# Mutating a minibinder against a Suillus DUF7587 protein

The target is a DUF7587 domain-containing protein from Suillus.

Target sequence: MDELQDLPQYFYRVFDEESRSQFHETRGFVASIPNAFYNPAHRNALLELERHMDRNSSNPTPFVSMTASREKALEYALQRVDKQRRTVTIAKIDSSRLTKAKVDIHRMCVLVKQTGAEIKREAMNEHEYLCVRCIPANAVIQRLTLDDEQQ

Starting binder sequence: MSDSDDDRRRRKRRRFARKLDAARRYAPRMLGNPPEVDEFMGRVARYFIRELLSDDDDDDDDDDDDFFQ

Predicted complex (target, then binder):
Amino acid sequence: MDELQDLPQYFYRVFDEESRSQFHETRGFVASIPNAFYNPAHRNALLELERHMDRNSSNPTPFVSMTASREKALEYALQRVDKQRRTVTIAKIDSSRLTKAKVDIHRMCVLVKQTGAEIKREAMNEHEYLCVRCIPANAVIQRLTLDDEQQ
Amino acid sequence: MSDSDDDRRRRKRRRFARKLDAARRYAPRMLGNPPEVDEFMGRVARYFIRELLSDDDDDDDDDDDDFFQ
């Protein structure tokens, strides 16, 4: 089965000055554990997923999050504006470039069901995805930074 | 005291106004389709009005940023 036919055309990553994974012009977005080899069939997959989703943990994880929904991306960005974050940015990501770079992509709702991870939040919507290790810079085709000043 | 409550309400209204202004400025650029923009702005207004009327100052629910990092 051709995986390109199963993936959305675009993904979006919302981030600000306090996000753990920042955009670098040459490296893209790099996960906290960028050298990790992630296997969803391993028992460690549950632990890594639960760490990534643990709001009270600063533990590094091998994932970089993104959403397939423009509306969700804008909603997340507006919530960060509400928190008075100054450099709220939405990165547009080209799915075909992720595939060409052989980036390991997992759909959150599928991964949660496969691992049995417990989610205390409504984070199981169908639009959420994880990249293992990185989102390469050339896959980020557009960035939109929201101003925090009144004009 | 009531001055402290007034300051909290004023800050909450200012945050709401900022979010609404940002939505007006950036929804067309993100969504591009006028009917989608109108629908989104309607949802934003209803959501923010409900938050504005809430006594709940729940920054704790915002910690899910780690999930979407």
């Amino acid at each position: 089965m051709d995986e390109l036919q199963d993936l959305p055309q675009y993904f979006y990553r919302v981030f600000d000055e306090e996000s753990r994974s920042q955009f670098h012009e040459t490296r893209g977005f790099v996960a906290s554990i960028p050298n990790a080899f992630y296997n969803p069939a391993h028992r460690n997959a549950l632990l890594e997923l639960e760490r990534h989703m643990d709001r009270n943990s600063s533990n590094p994880t091998p994932f970089v999050s993104m959403t397939a929904s423009r509306e969700k991306a804008l909603e997340y960005a507006l919530q960060r504006v509400d928190k008075q974050r100054r450099t709220v940015t939405i990165a547009k990501i080209d799915s075909s470039r992720l595939t060409k770079a052989k980036v390991d992509i997992h759909r959150m709702c599928v991964l949660v069901k496969q691992t049995g991870a417990e989610i205390k939040r409504e984070a199981m919507n169908e639009h959420e995805y994880l990249c293992v290790r990185c989102i390469p810079a050339n896959a980020v085709i557009q960035r939109l930074t929201l101003d925090d000043e009144q004009q | 005291m009531s001055d402290s409550d007034d300051d909290r309400r004023r800050r909450k209204r200012r945050r709401f106004a900022r979010k609404l202004d940002a939505a007006r400025r950036y929804a067309p650029r993100m969504l591009g389709n006028p009917p989608e923009v109108d629908e989104f702005m309607g949802r934003v207004a209803r959501y923010f009005i409900r938050e504005l009327l809430s006594d709940d100052d729940d920054d704790d629910d915002d910690d899910d940023d780690d999930f979407f990092q």

All structures and binding effects described here are computed predictions, not measurements.

## 1. Asp62→Asn

The binder mutation Asp62→Asn leaves predicted affinity about the same. Asp62 sits in the binder's acidic tail loop and only grazes target Lys83, while the neutral Asn has no lasting contact. This charge appears to contribute little, and the starting design remains the baseline.

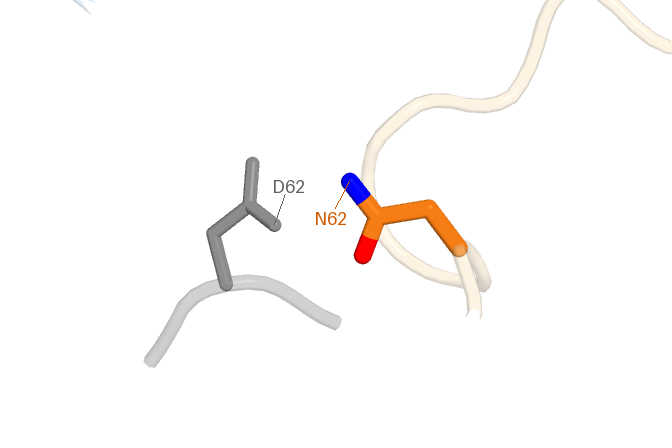
Asp62→Asn, with the old binder overlaid on the new pose, the old side chain gray and the new one orange; target residues, blue in close-ups, are too distant to be drawn here. In every panel, a dashed line is a polar contact in that particular model; the text follows the consensus of the predictions, so the two can differ.

## 2. Phe40→Val/Asp62→Asn

With Phe40→Val/Asp62→Asn, predicted affinity decreases sharply. In the baseline, Phe40 on binder helix 2 rests against target Leu74 and Leu78. The candidate cannot be placed reliably on the target, so its contacts are unknown. Since Asp62→Asn alone is neutral, the likely cause is Val40, which may be too short to cover the two leucines. Neither mutation is kept.

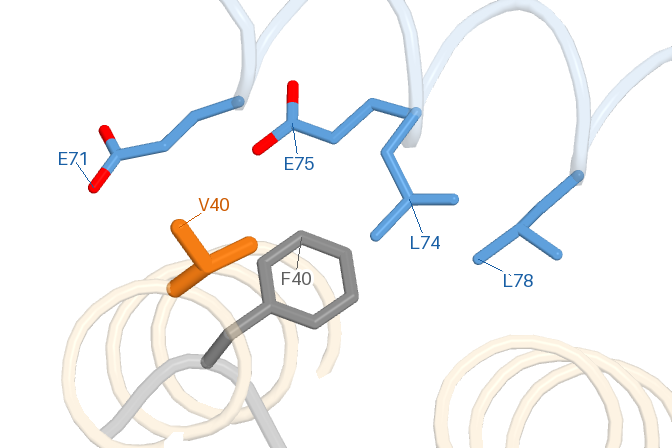
Phe40→Val beside target Glu71, Leu74, Glu75 and Leu78.

## 3. Gln69→Met

Gln69→Met makes no appreciable difference to predicted affinity. Gln69, the binder's last residue, touches target Ser19, hydrogen-bonds through its backbone to target Arg13, and bonds to the backbone of target Arg20. Met instead lies against target Tyr76. The even exchange suggests that neither arrangement is essential, and the baseline stands.

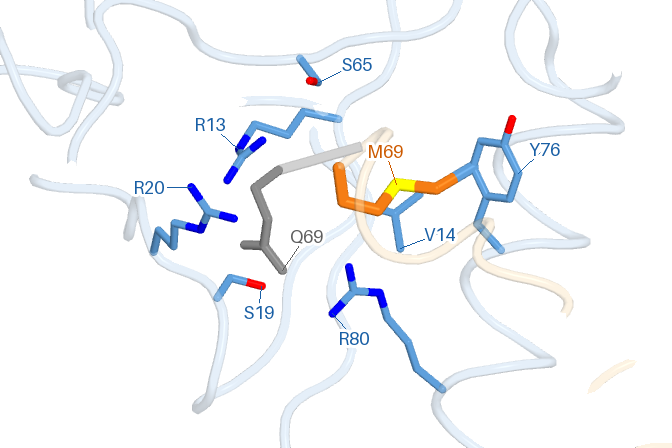
Gln69→Met with target residues including Arg13, Ser19, Arg20 and Tyr76.

## 4. Ala22→Val

Ala22→Val increases predicted affinity. On binder helix 1, Ala22 scarcely reaches target Leu78, whereas Val fits against target Leu78, Val81 and Leu146. Its extra methyl groups probably fill a hydrophobic gap that alanine leaves open. This candidate becomes the baseline.

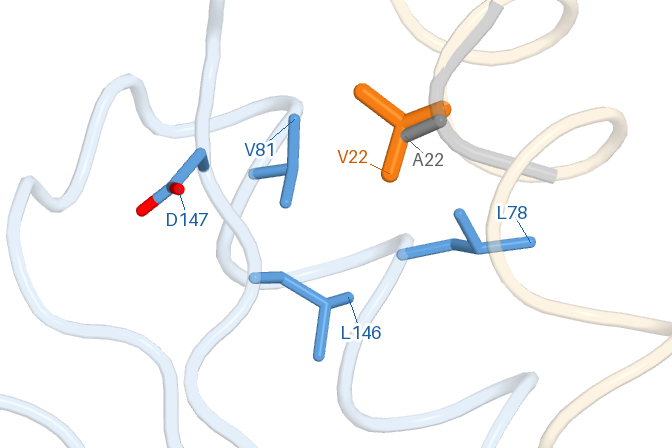
Ala22→Val among target Leu78, Val81, Leu146 and Asp147.

## 5. Glu36→Lys/Phe40→Leu

For Glu36→Lys/Phe40→Leu, both on binder helix 2, predicted affinity decreases. The charge reversal trades a salt bridge with target Arg70 for one with target Glu71. Leu40 still meets target Leu74 and Leu78 but lacks the ring's contact with Glu71. Elsewhere, binder Asp62 gains a salt bridge with target Arg55. The cost could come from the lost Arg70 pairing, the smaller side chain at position 40, or both. The pair is dropped.

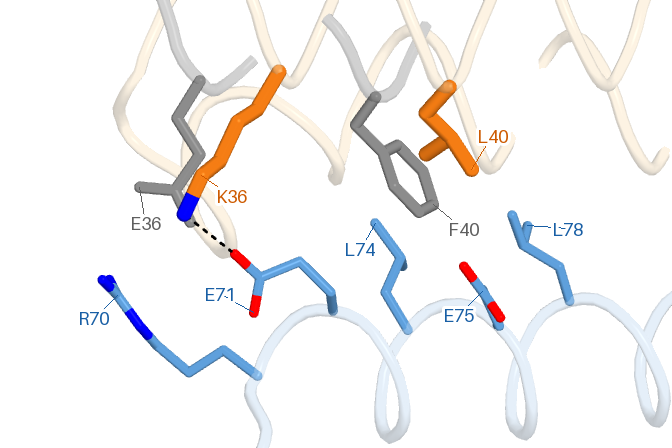
Glu36→Lys/Phe40→Leu facing target Arg70, Glu71, Leu74, Glu75 and Leu78.

## 6. Tyr26→Leu

Tyr26→Leu brings a large decrease in predicted affinity. Tyr26, on binder helix 1, lies against target Leu144 and Leu146 and hydrogen-bonds to the backbone of target Asp147. Leu touches target Leu74 and Leu146, but its side chain cannot form that bond. Both it and binder Met30 lose touch with target Leu144. In this setting, the new Leu74 contact apparently fails to offset those losses, and the baseline keeps Tyr26.

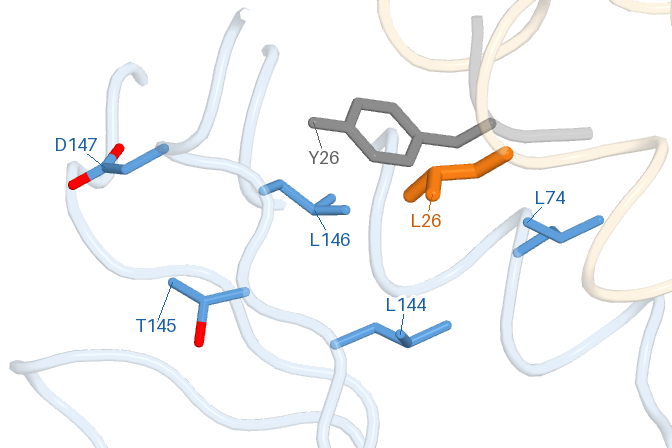
Tyr26→Leu near target Leu74, Leu144, Leu146 and Asp147.

## 7. Phe68→Ser

After Phe68→Ser, predicted affinity is essentially unchanged. In the binder's tail, Phe68 contacts target Ser65 and Tyr76, while Ser only brushes target Tyr76 and Arg80. Losing a whole aromatic ring at no clear cost suggests that it is not an anchor. The mutation is not carried forward.

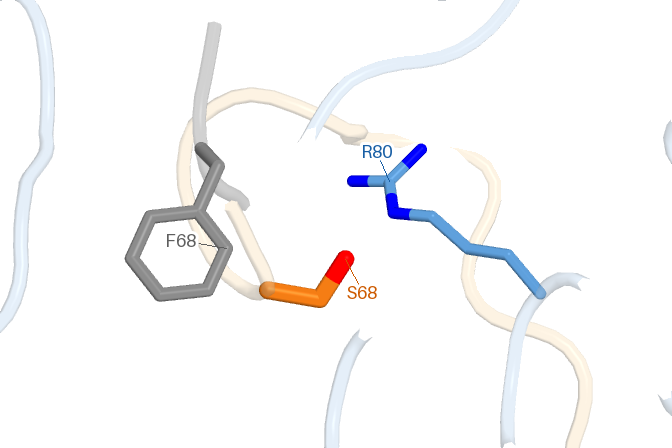
Phe68→Ser near target Arg80, with the old binder overlaid on the new pose.

## 8. Tyr26→Met/Asp62→Ser

The pair Tyr26→Met/Asp62→Ser decreases predicted affinity. Met26 retains the contacts with target Leu144 and Leu146 and adds target Ile90, but gives up the hydrogen bond to target Asp147. Binder Leu31 also loses contact with target Glu71. Position 62 has no stable partner before or after, so Met26 is the likelier cause, although it is not tested alone. The baseline is unchanged.

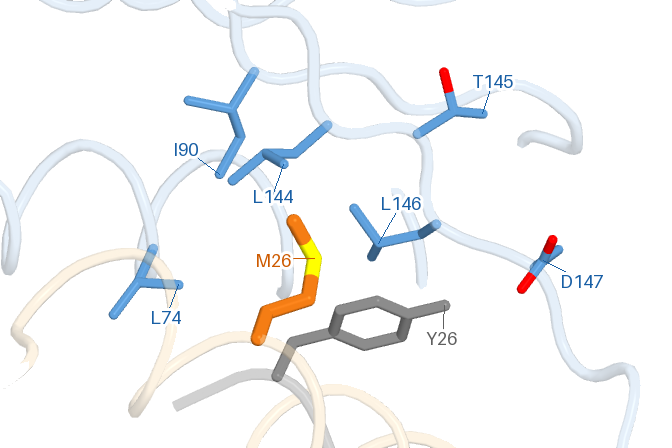
Tyr26→Met with target residues including Ile90, Leu144, Leu146 and Asp147.

## 9. Asp21→Arg/Met30→Val

With Asp21→Arg/Met30→Val on binder helix 1, predicted affinity increases. Asp21 has no regular partner, whereas Arg forms a salt bridge with target Asp148. Met30 reaches target Tyr12, Arg70, Leu74, Ile90 and Leu144, and its backbone hydrogen-bonds to Arg70. The shorter Val only rests against Arg70 and Leu74. Binder Val22 also gains contact with target Asp148, and the backbone of binder Phe68 bonds to target Ser65.

The new charge pair may outweigh the contacts Met30 gives up, or Val may simply fit more comfortably; this candidate cannot separate the two. Both mutations enter the baseline.

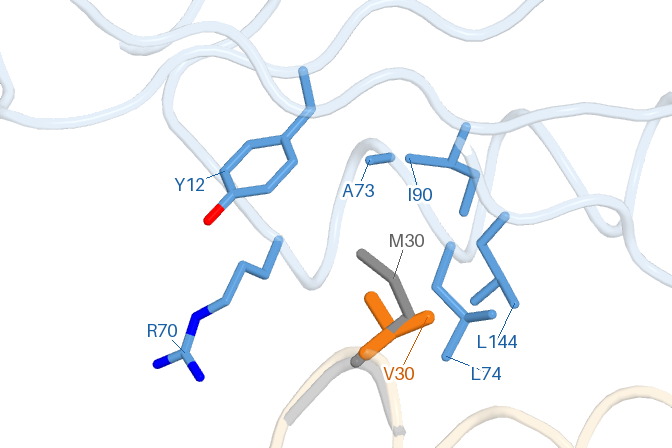
Met30→Val with target Tyr12, Arg70, Ala73, Leu74, Ile90 and Leu144.

## 10. Lys19→Leu/Tyr26→Leu

Lys19→Leu/Tyr26→Leu increases predicted affinity. On binder helix 1, Lys19 lies along target Leu78 and Asp82, while Leu19 meets target Val81 and Asp82. Leu26 turns to target Leu74 and Ile90, giving up the tyrosine's contacts with target Leu144, Leu146 and Asp147. The binder also moves on the target. Its Arg15 settles against target Asp82 and its Arg25 bonds to the backbone of target Gln150, while its Arg18, Arg21 and Val22 all let go of target Asp148.

Tyr26→Leu is strongly unfavorable in candidate 6, so its effect seems to depend on its surroundings. Leu19, the earlier mutations at positions 21 and 30, or their combination may allow a placement that suits Leu26. Both new leucines are carried forward.

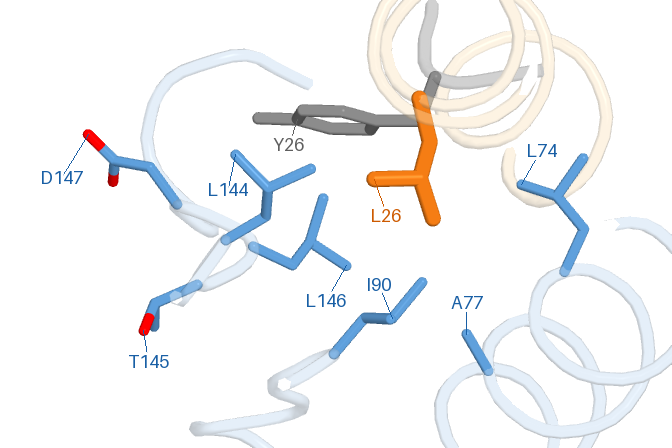
Tyr26→Leu with target residues including Leu74, Ala77, Ile90, Leu144 and Leu146.

## 11. Val22→Glu/Phe67→Tyr

Under Val22→Glu/Phe67→Tyr, predicted affinity decreases steeply. Binder Val22 nestles among target Leu78, Val81 and Leu146, but Glu makes only glancing contact with Leu78. The binder is displaced, and its Arg25 loses the bond to target Gln150. Tail position 67 has no lasting contact as either residue, so the probable cause is a carboxylate at a hydrophobic site, where shedding its water is costly. The candidate is discarded.

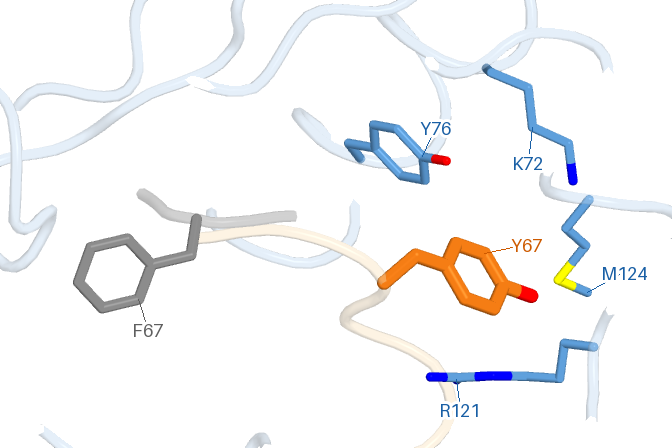
Phe67→Tyr with target Lys72, Tyr76, Arg121 and Met124, the old binder overlaid on the new pose.

## 12. Leu31→Gln

The single mutation Leu31→Gln greatly decreases predicted affinity. Leu31, on binder helix 1, sits against target Arg70 and Leu74 and hydrogen-bonds to Arg70 through its backbone. No dependable model of the complex emerges with Gln, so there are no new contacts to compare. A polar amide is plausibly a poor cover for Leu74 and the hydrocarbon part of Arg70. The baseline retains Leu31.

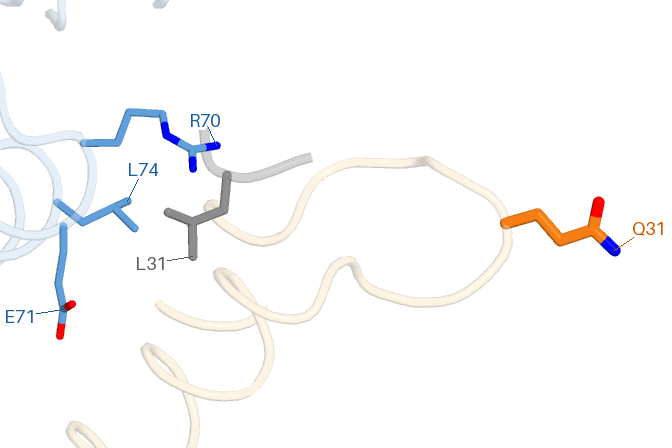
Leu31→Gln beside target Arg70, Glu71 and Leu74, with the candidate overlaid on the earlier design's pose.

## 13. Arg25→Tyr

Arg25→Tyr yields an increase in predicted affinity. Arg25, on binder helix 1, touches target Gln150 and bonds to its backbone. Tyr loses the bond but keeps the contact, and also spreads over target Leu144 and Leu146. Its ring probably helps by covering the hydrophobic surface that binder Tyr26 occupies in earlier baselines. Tyr25 joins the baseline.

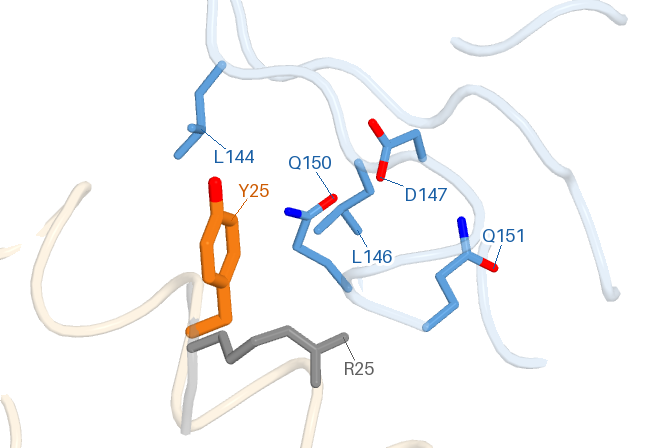
Arg25→Tyr with target Leu144, Leu146, Asp147, Gln150 and Gln151.

## 14. Phe68→Ser

On this baseline, Phe68→Ser leaves predicted affinity roughly level. Binder Phe68 now has no persistent contact, and Ser only skims target Ser65. As in candidate 7, the ring appears dispensable. The baseline stays as it is.

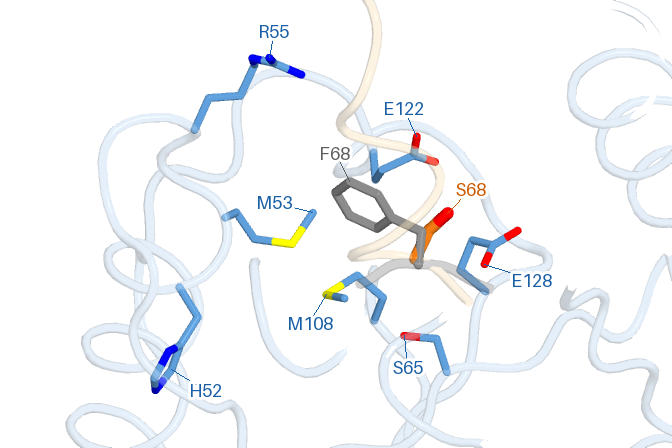
Phe68→Ser with target residues including His52, Met53, Arg55 and Ser65.

## 15. Ser4→Thr/Asp61→Leu

With Ser4→Thr/Asp61→Leu, predicted affinity hardly moves. Position 4 is near the start of binder helix 1 and position 61 is in the tail. Neither engages the target consistently before or after, which fits the neutral result. Neither mutation is adopted.

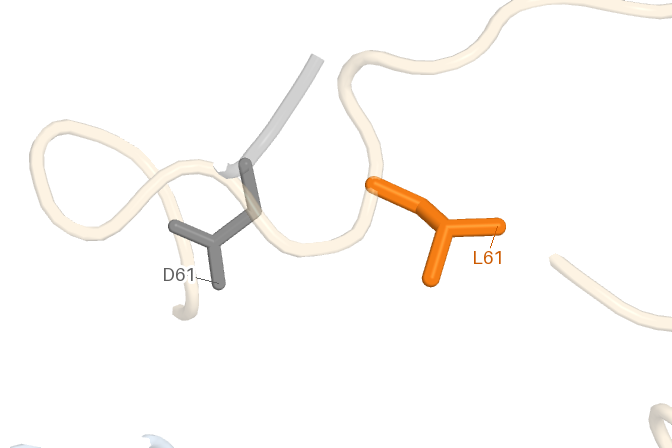
Asp61→Leu, with the old binder overlaid on the new pose and no target residue near enough to be drawn.

## 16. Ala23→Phe/Phe67→Met

Ala23→Phe/Phe67→Met causes a large decrease in predicted affinity. Ala23, on binder helix 1, touches target Leu78, and Phe reaches target Leu74 as well, but the binder changes position. Although its Arg18 gains target Val81, its Val30 leaves target Leu74, its Phe40 leaves target Leu78, and its Glu36 loses the salt bridge with target Arg70. Tail position 67 has no stable contact either way, so the bulky ring at position 23 probably wedges its neighbors off the target. The pair is not kept.

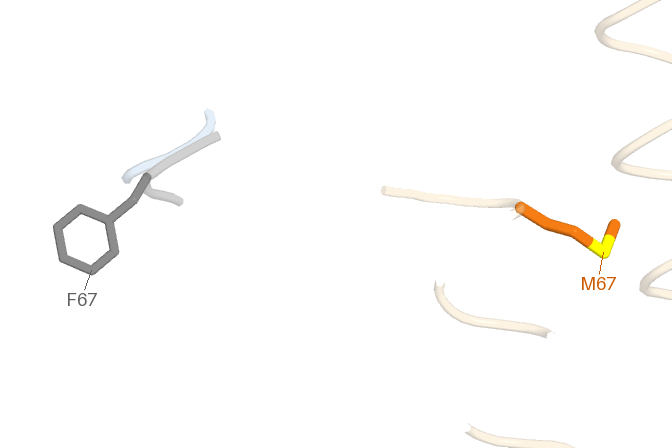
Phe67→Met, with the old binder overlaid on the new pose and no target residue within drawing range.

## The final design

The best design overall is candidate 13, whose predicted affinity is far higher than that of the starting binder and whose interface is modelled with confidence. It carries Lys19→Leu/Asp21→Arg/Ala22→Val/Arg25→Tyr/Tyr26→Leu/Met30→Val.

Final binder sequence: MSDSDDDRRRRKRRRFARLLRVARYLAPRVLGNPPEVDEFMGRVARYFIRELLSDDDDDDDDDDDDFFQ

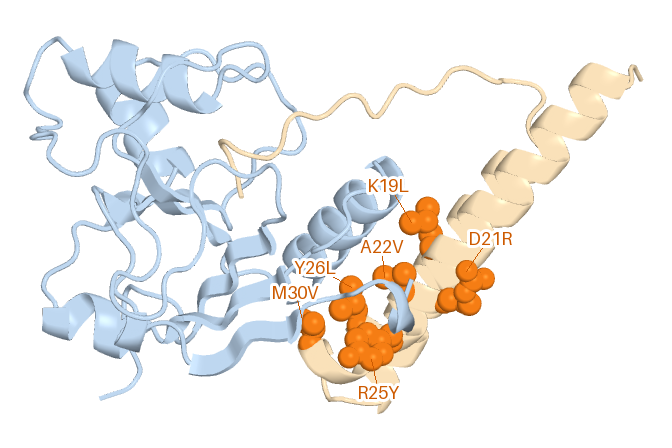
The whole final complex, with the target pale blue, the binder pale orange and the side chains that differ from the start as orange spheres.

## What this target wants from a binder

The predictions favor hydrophobic coverage of target Leu74, Leu78, Val81, Ile90, Leu144 and Leu146, supplied mostly by binder helix 1. Single mutations give the clearest support to a compact nonpolar Val at binder position 22, an aromatic Tyr at 25 and a nonpolar Leu at 31. Paired mutations suggest keeping a small residue at 23 and a large Phe at 40. Binder Leu19, Arg21, Leu26 and Val30 are favored only as parts of combinations, and Arg21 has no lasting contact in the final model.

Around this patch, the favored design matches the target's charges. Binder Arg15 pairs with target Asp82, binder Glu36 with target Arg70, and binder Arg43 with target Glu71 and Glu75, though none of these bridges is tested alone. The tail seems to offer little to gain: binder Asp65 pairs with target Arg55 in the final model, but mutations confined to the tail leave predicted affinity about the same.

The predictions argue against a negative charge at binder position 22, a polar side chain at 31, bulk at 23 and a smaller side chain at 40. They also caution against judging position 26 apart from its neighbors, since Tyr is preferred there in the earlier setting, while Leu belongs to the best design once the residues around it have changed.